Client: The target is a topology modulation protein from Turicibacter, possibly just one domain of it.

Target sequence: MKRWIVLGENSTKMYRLTNWMHQKTGLEIINGDEIIEHDNREQAIEALLNNNEWVVRTTYNRALTLMGDEANGVVFVDFPLWKNILDAILHFNFKRVKKAFYYKRVKRPWVLKKLDQFGVEKQVIIIKNRRTMRRFVKNLTVPN

Starting binder, a 63-residue minibinder: SEELEELEALKPLYRKVRRIMDAAANGEFAEGERLLAEFARDTEAFSKKFPNFTSKKFREFMA

In silico complex, binder last:
Amino acid sequence: MKRWIVLGENSTKMYRLTNWMHQKTGLEIINGDEIIEHDNREQAIEALLNNNEWVVRTTYNRALTLMGDEANGVVFVDFPLWKNILDAILHFNFKRVKKAFYYKRVKRPWVLKKLDQFGVEKQVIIIKNRRTMRRFVKNLTVPN
Amino acid sequence: SEELEELEALKPLYRKVRRIMDAAANGEFAEGERLLAEFARDTEAFSKKFPNFTSKKFREFMA
């Protein structure tokens, strides 16, 4: 598996996962948030797709539409947000809480539906906790 | 006293947080957004009545 999309709402968890993936496999990690929702994204995506090996980390679900066919696997980082939501409420960070609720209500169902459409030929992995995240990385094969 | 009055007025805020967290746990995110908007308004109103109120004080109450 040489071409990955790592998708989710929680940037910290996704950054940790992709760092572990890089350490295990040597695959280049690309910050998709810097390219996908920009006016010049077509050039940046074309340059990326010329490479045979990459890991794109992004919070932008549109990556599945733009690059999903080129990816060998998709990892959806889908941690329960309950403790993060409680902490944000207790710090009166209402913008963060509203963003999390909107993501779970609107964006997450769209992602899950899109992932169901990929079929068995593409590896689709949903990670809901740190233990399964570490197990996923442990089982990664070095690309040949 | 003002301190006791403040503590009693904090209980509805605590109960609202519980309701928000229950909505999140049950996957009721539209309800959670609605309750969050109410909580934000309630904390603003509370701060006008108790000017020394901060999120730090609320966290200490919740602890």
């Amino acid at each position: 598996m040489k071409r990955w999309i790592v998708l989710g709402e929680n940037s910290t968890k996704m950054y940790r996962l992709t760092n572990w993936m890089h350490q295990k496999t040597g695959l280049e990690i690309i910050n998709g948030d810097e390219i996908i929702e920009h006016d010049n994204r077509e050039q940046a995506i074309e340059a990326l797709l010329n490479n045979n090996e990459w890991v794109v980390r992004t919070t932008y679900n549109r990556a599945l539409t733009l690059m999903g066919d080129e990816a060998n696997g998709v990892v959806f980082v889908d941690f329960p947000l309950w403790k993060n939501i409680l902490d944000a409420i207790l710090h009166f960070n209402f913008k963060r809480v509203k963003k999390a609720f909107y993501y779970k209500r609107v964006k997450r169902p769209w992602v899950l539906k899109k992932l169901d459409q990929f079929g068995v030929e593409k590896q689709v992995i949903i990670i809901k906790n740190r233990r399964t995240m570490r197990r996923f990385v442990k089982n990664l094969t070095v690309p040949n | 006293s003002e301190e006791l009055e403040e503590l009693e007025a904090l209980k509805p805020l605590y109960r609202k947080v519980r309701r928000i967290m229950d909505a999140a746990a049950n996957g009721e995110f539209a309800e959670g957004e609605r309750l969050l908007a109410e909580f934000a308004r309630d904390t603003e109103a509370f701060s006008k009545k108790f000017p020394n109120f901060t999120s730090k004080k609320f966290r200490e109450f919740m602890a």

What is the site like?

Consultant: It is mostly helical and hydrophobic, running from target L81 to R105, with basic residues at one end. Binder helix 1 meets W82, I85, L86 and I89; helix 2 follows F92, F94, V97 and F101 to K104 and R105; helix 3 covers L90, H91 and F92. All structures and outcomes here are computed, not measured.

Client: Each mutant is built on the incumbent, the best binder so far, and compared with it. What do M21->H, F29->Y and A40->V do?

Consultant: They are predicted to be strongly deleterious, leaving no reliable binding mode. Binder M21 lies against target W82, I85 and L86, which may suit polar histidine poorly, but the three mutations cannot be separated.

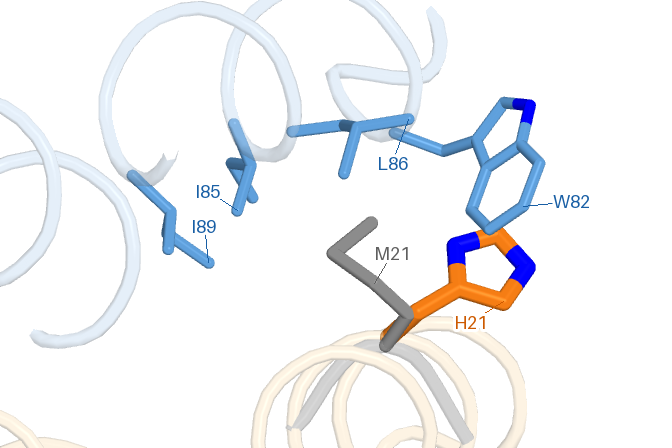
M21->H, overlaid on the earlier pose near target W82, I85, L86 and I89, with the old side chain gray, the new orange and the target blue. Only one of the repeated predictions is pictured each time, with dashes for its possible hydrogen bonds; the discussion ignores those that don't recur across predictions.

Client: And G32->T alone?

Consultant: It is computed to be highly unfavorable, with no dependable pose. Binder G32, in helix 2, only grazes target F101, so there is probably little room for a branched side chain.

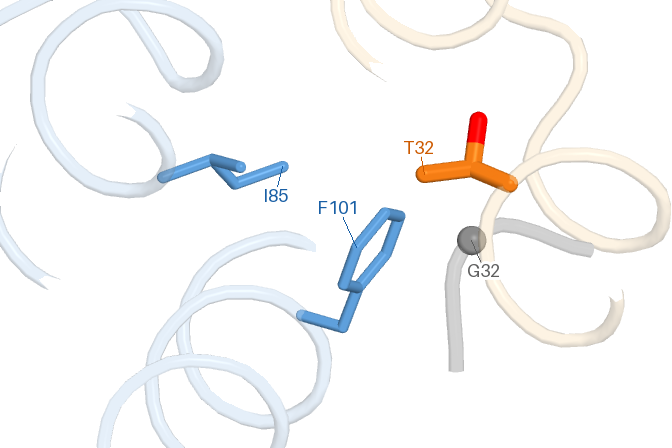
G32->T beside target I85 and F101.

Client: What about A24->L, F29->Y and L36->F?

Consultant: This mutant is superior by the score and becomes the incumbent. Binder L24 reaches target W82 and I85 as well as F101. Y29 hydrogen-bonds to the W82 backbone, and F36 adds I89 and F101 to leucine's F94, V97 and K98. Helix 1 loses some other contacts, but the larger side chains plausibly fill the hydrophobic surface better. The credit is shared.

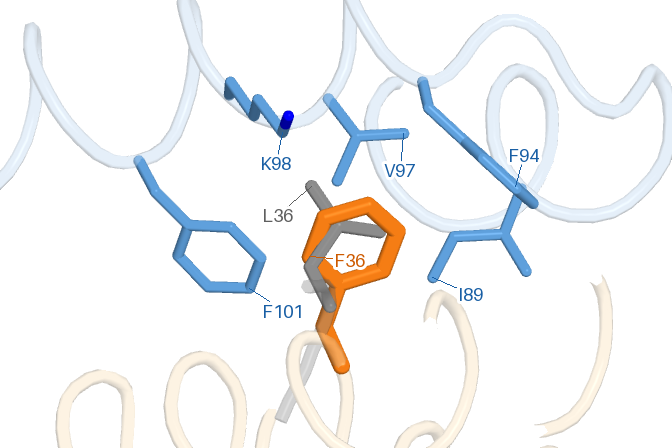
L36->F among target I89, F94, V97, K98 and F101.

Client: How do M21->L, Y29->V and E33->W fare?

Consultant: They are predicted to be deleterious. Binder L21 gains target W82, but V29 loses the backbone hydrogen bond and K104. W33 rests against K98 and F101, giving up the salt bridge to R105. Those polar losses may outweigh the new packing.

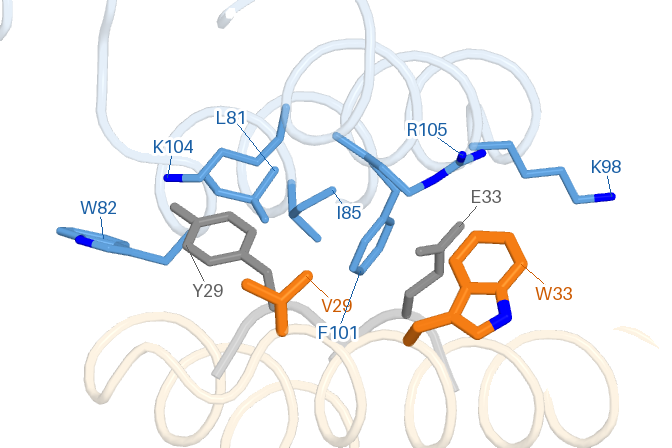
Y29->V and E33->W near target W82, K98, F101, K104 and R105.

Client: What if the only mutation is E33->K?

Consultant: The mutant is far inferior by the score. Binder K33 still touches target F101, but the R105 salt bridge goes, as does Y29's hydrogen bond. Placing a positive charge near arginine is the likely cost.

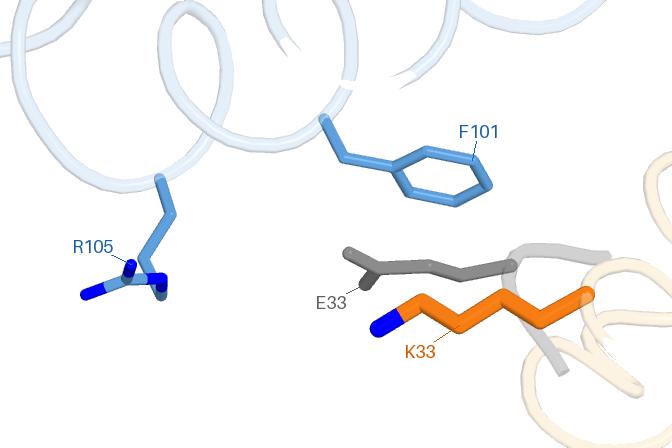
E33->K with target F101 and R105.

Client: And Y29->D?

Consultant: That is computed to be favorable, and the incumbent now carries it. Binder D29 gives up tyrosine's hydrogen bond and its contacts with target I85 and F101, but forms a salt bridge with K104. Helix 1 also gains contacts, including L24 with L81. Charge pairing seems to suit this basic edge better than an aromatic ring.

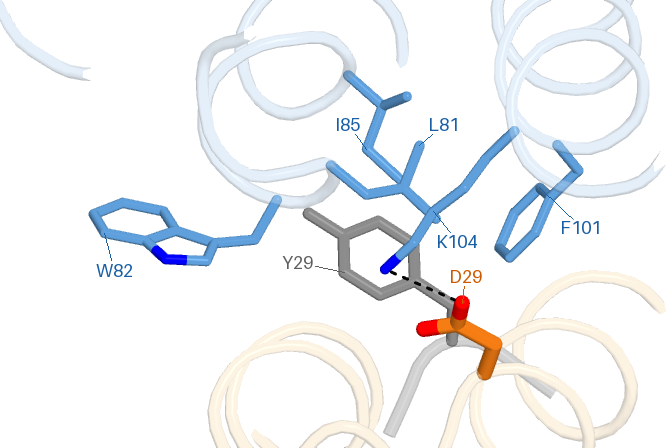
Y29->D near target W82, I85, F101 and K104.

Client: What happens with A25->S, G32->K and R59->T?

Consultant: The combination is predicted to be severely deleterious, and no credible complex emerges. Binder R59 hydrogen-bonds to target H91 and the L90 backbone, probably beyond threonine's reach. Lysine may also crowd position 32, while A25 only brushes W82.

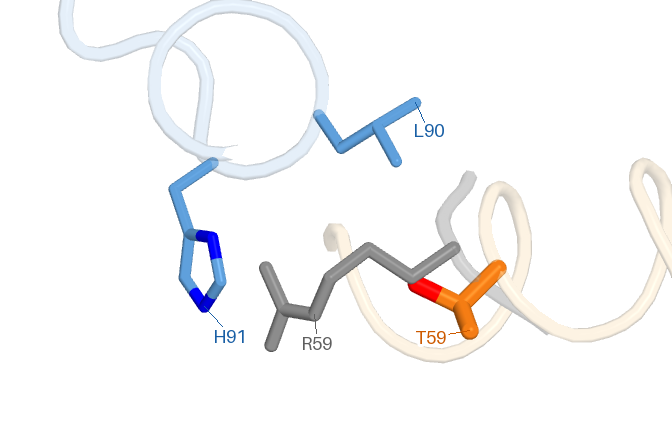
R59->T, overlaid on the earlier pose beside target L90 and H91.

Client: Take L24->A, F36->L and T43->S.

Consultant: By the score they are greatly inferior, with the docking left uncertain. Two restore the smaller starting residues around target F101, and serine removes a methyl group near F92 and F94. Lost hydrophobic bulk is a reasonable explanation.

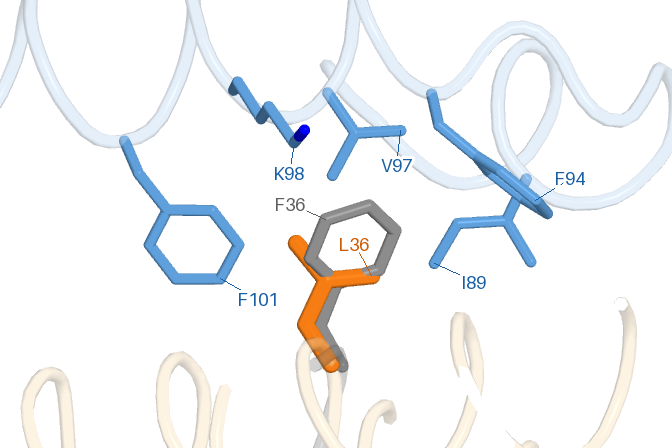
F36->L, overlaid on the earlier pose among target F94, V97, K98 and F101.

Client: How about D29->A, E33->D and F39->Y?

Consultant: These are computed to be very unfavorable and yield no trustworthy pose. Alanine cannot pair with target K104, aspartate may fall short of R105, and tyrosine brings a hydroxyl toward I89 and F94. Any could contribute.

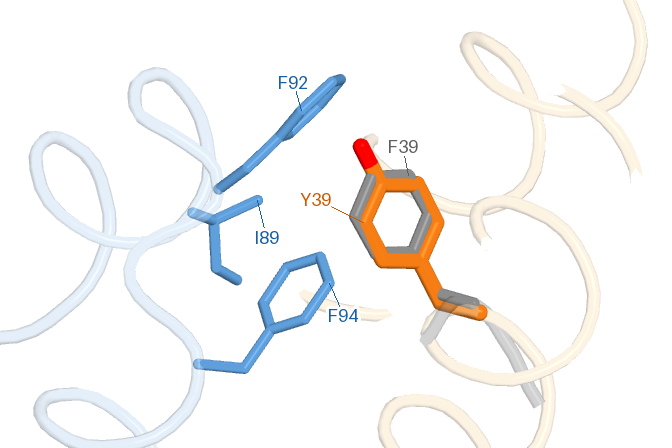
F39->Y, overlaid on the earlier pose near target I89, F92 and F94.

Client: And D29->V, F58->Y and R59->L?

Consultant: The prediction is strongly deleterious, without a convincing binding mode. Valine and leucine cannot make the salt bridge to target K104 or arginine's hydrogen bonds at L90 and H91. Tyrosine also adds polarity beside L90 and F92.

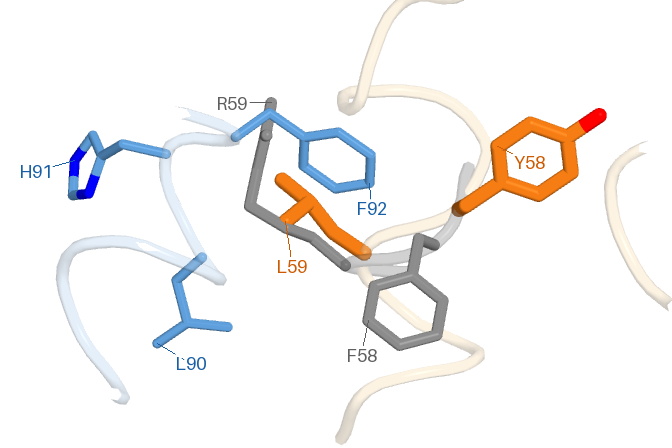
R59->L and F58->Y with target L90, H91 and F92.

Client: What do M21->Y, A25->L and F39->Y give?

Consultant: A mutant that is inferior by the score. Binder Y21 keeps target W82 and L86 but loses I85, L25 settles against W82, and Y39 retains I89 and F94. L24 loses L81, so the added bulk may disturb helix 1's fit.

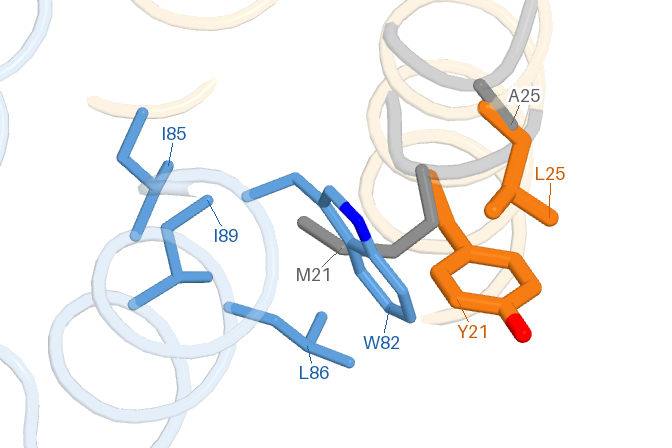
M21->Y and A25->L near target W82, I85, L86 and I89.

Client: What about F58->V?

Consultant: It is computed to be sharply unfavorable, and the binder cannot be placed reliably. Its F58 ring spans target L90 and F92. Valine is hydrophobic too, but presumably too short, and less suited to a helix.

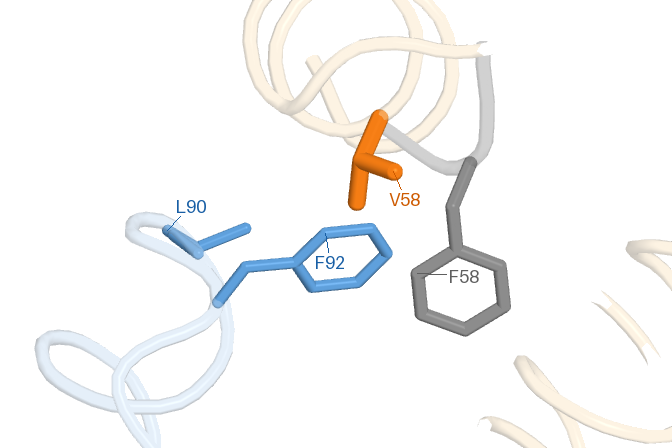
F58->V beside target L90 and F92.

Client: Consider F36->K, F39->I and T54->L.

Consultant: Together they are predicted to be highly deleterious, with no well-defined complex. Both binder rings that flank target F94 disappear, and a charge enters a largely hydrophobic patch. That seems a likelier cause than loop residue T54, which has no persistent target contact.

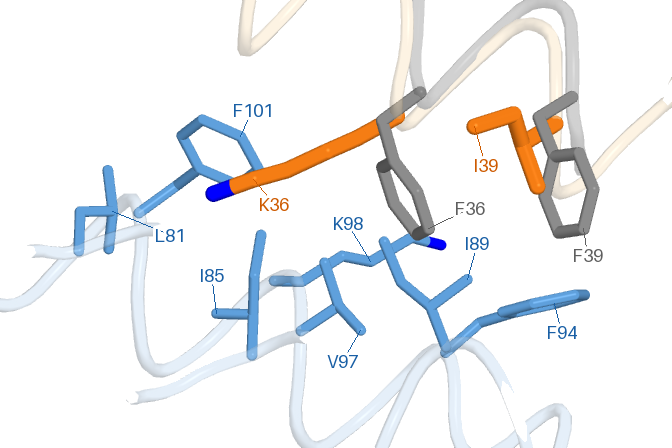
F36->K and F39->I, overlaid on the earlier pose near target I89, F94, V97 and F101.

Client: And G32->A, E33->D and S55->Q?

Consultant: The score rates them far inferior, and the pose is unresolved. Alanine may crowd target F101, aspartate shortens the reach toward R105, and glutamine may be too large where binder S55 meets H91 and F92. None is isolated here.

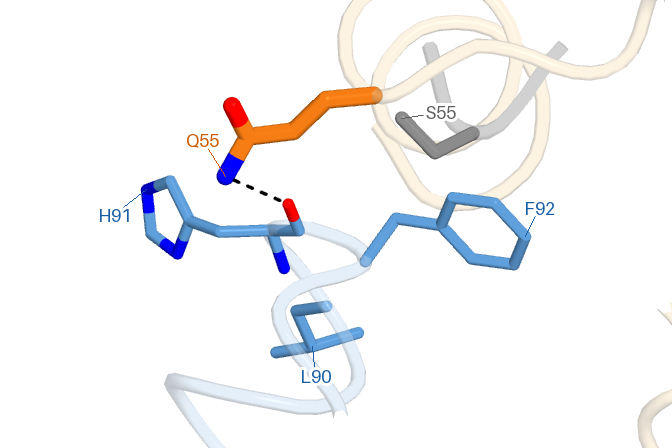
S55->Q near target L90, H91 and F92.

Client: How do D29->S, A40->F and R59->Y compare?

Consultant: They are computed to be markedly unfavorable, with no believable docking. Serine removes the charge facing target K104, phenylalanine may collide with F94, and tyrosine is unlikely to reproduce arginine's hydrogen bonds.

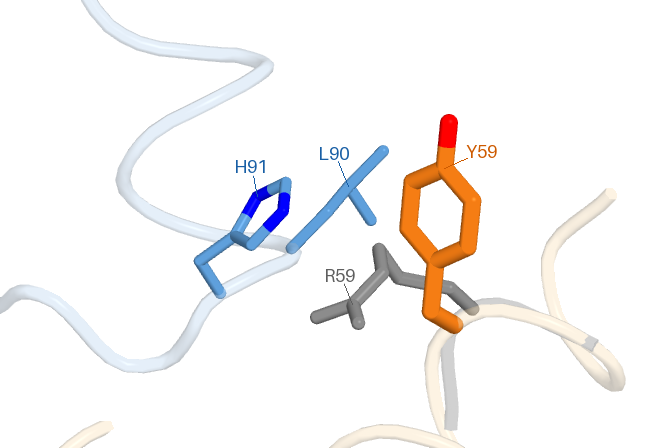
R59->Y, overlaid on the earlier pose beside target L90 and H91.

Client: What does I20->D do?

Consultant: It is predicted to be deleterious. Binder I20 touches target I89, whereas aspartate finds no lasting partner. The pose shifts, bringing binder Y14 onto L86 and L90 and F36 onto W82. A charge appears unwelcome on this hydrophobic face of helix 1.

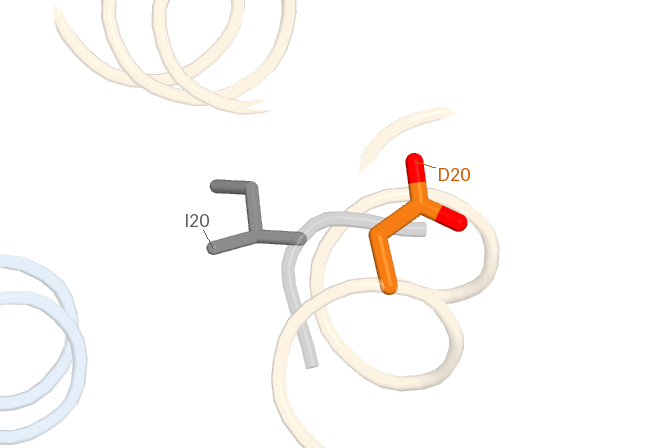
I20->D, with the old binder overlaid on the new pose and no target residue near enough to draw.

Client: And D22->A, D29->Y and S55->A?

Consultant: That mutant is inferior by the score. Binder position 22 stays off the interface, and A55 keeps target H91 and F92. Y29 recovers its hydrogen bond to the W82 backbone but forfeits the K104 salt bridge, consistent with the earlier preference for aspartate.

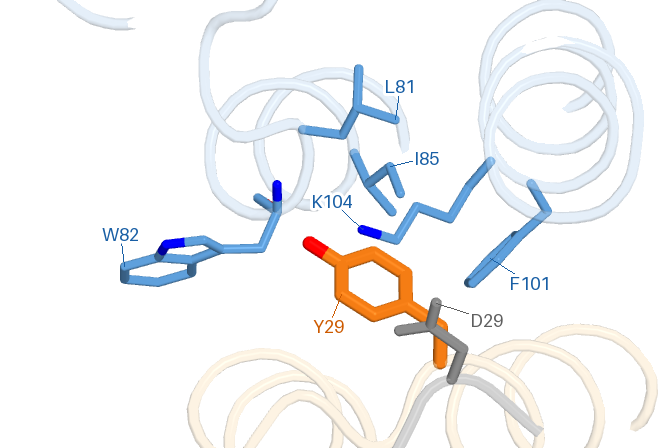
D29->Y near target W82, I85, F101 and K104.

Client: What about F58->M?

Consultant: It is computed to be unfavorable, though less so than valine. Binder M58 holds target F92 but loses L90, suggesting that a flexible chain only partly replaces the ring.

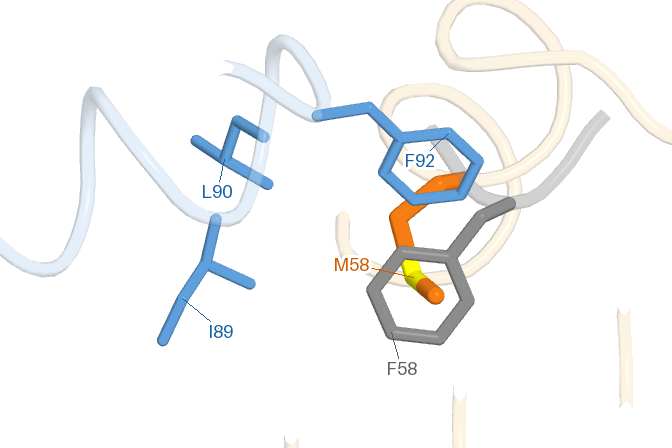
F58->M near target I89, L90 and F92.

Client: Which design is best overall?

Consultant: The incumbent carrying A24->L, F29->D and L36->F. It is far superior to the start by the score, and its interface is predicted with confidence.

Final sequence: SEELEELEALKPLYRKVRRIMDALANGEDAEGERLFAEFARDTEAFSKKFPNFTSKKFREFMA

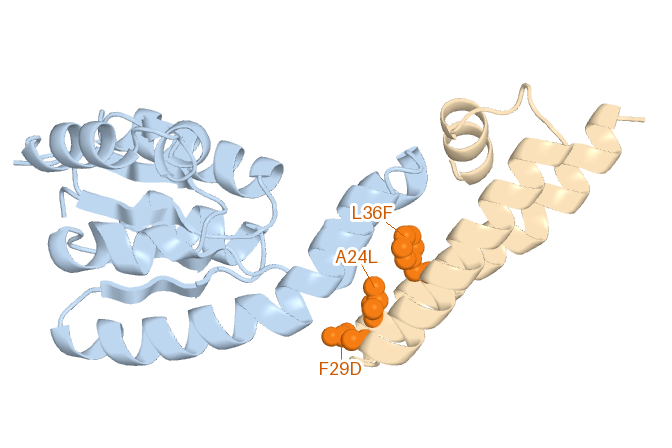
The final complex, with the target pale blue, the binder pale orange and the side chains that differ from the start as orange spheres.

Client: So what does this target want from a binder?

Consultant: The predictions favor a hydrophobic center with polar anchors at its ends. Binder I20, M21 and L24 cover the patch around target W82, I85 and I89. Aromatic F36 and F39 flank F94, and F58 spans L90 and F92. Acidic D29 and E33 pair with K104 and R105, while R59 hydrogen-bonds at L90 and H91.

Single mutations argue against threonine in place of G32, a positive charge at 33, an acid at 20, and valine or methionine at 58. Evidence from combined mutations is less certain, but it favors keeping bulk at 24 and 36, arginine at 59, and small side chains at 32 and 40.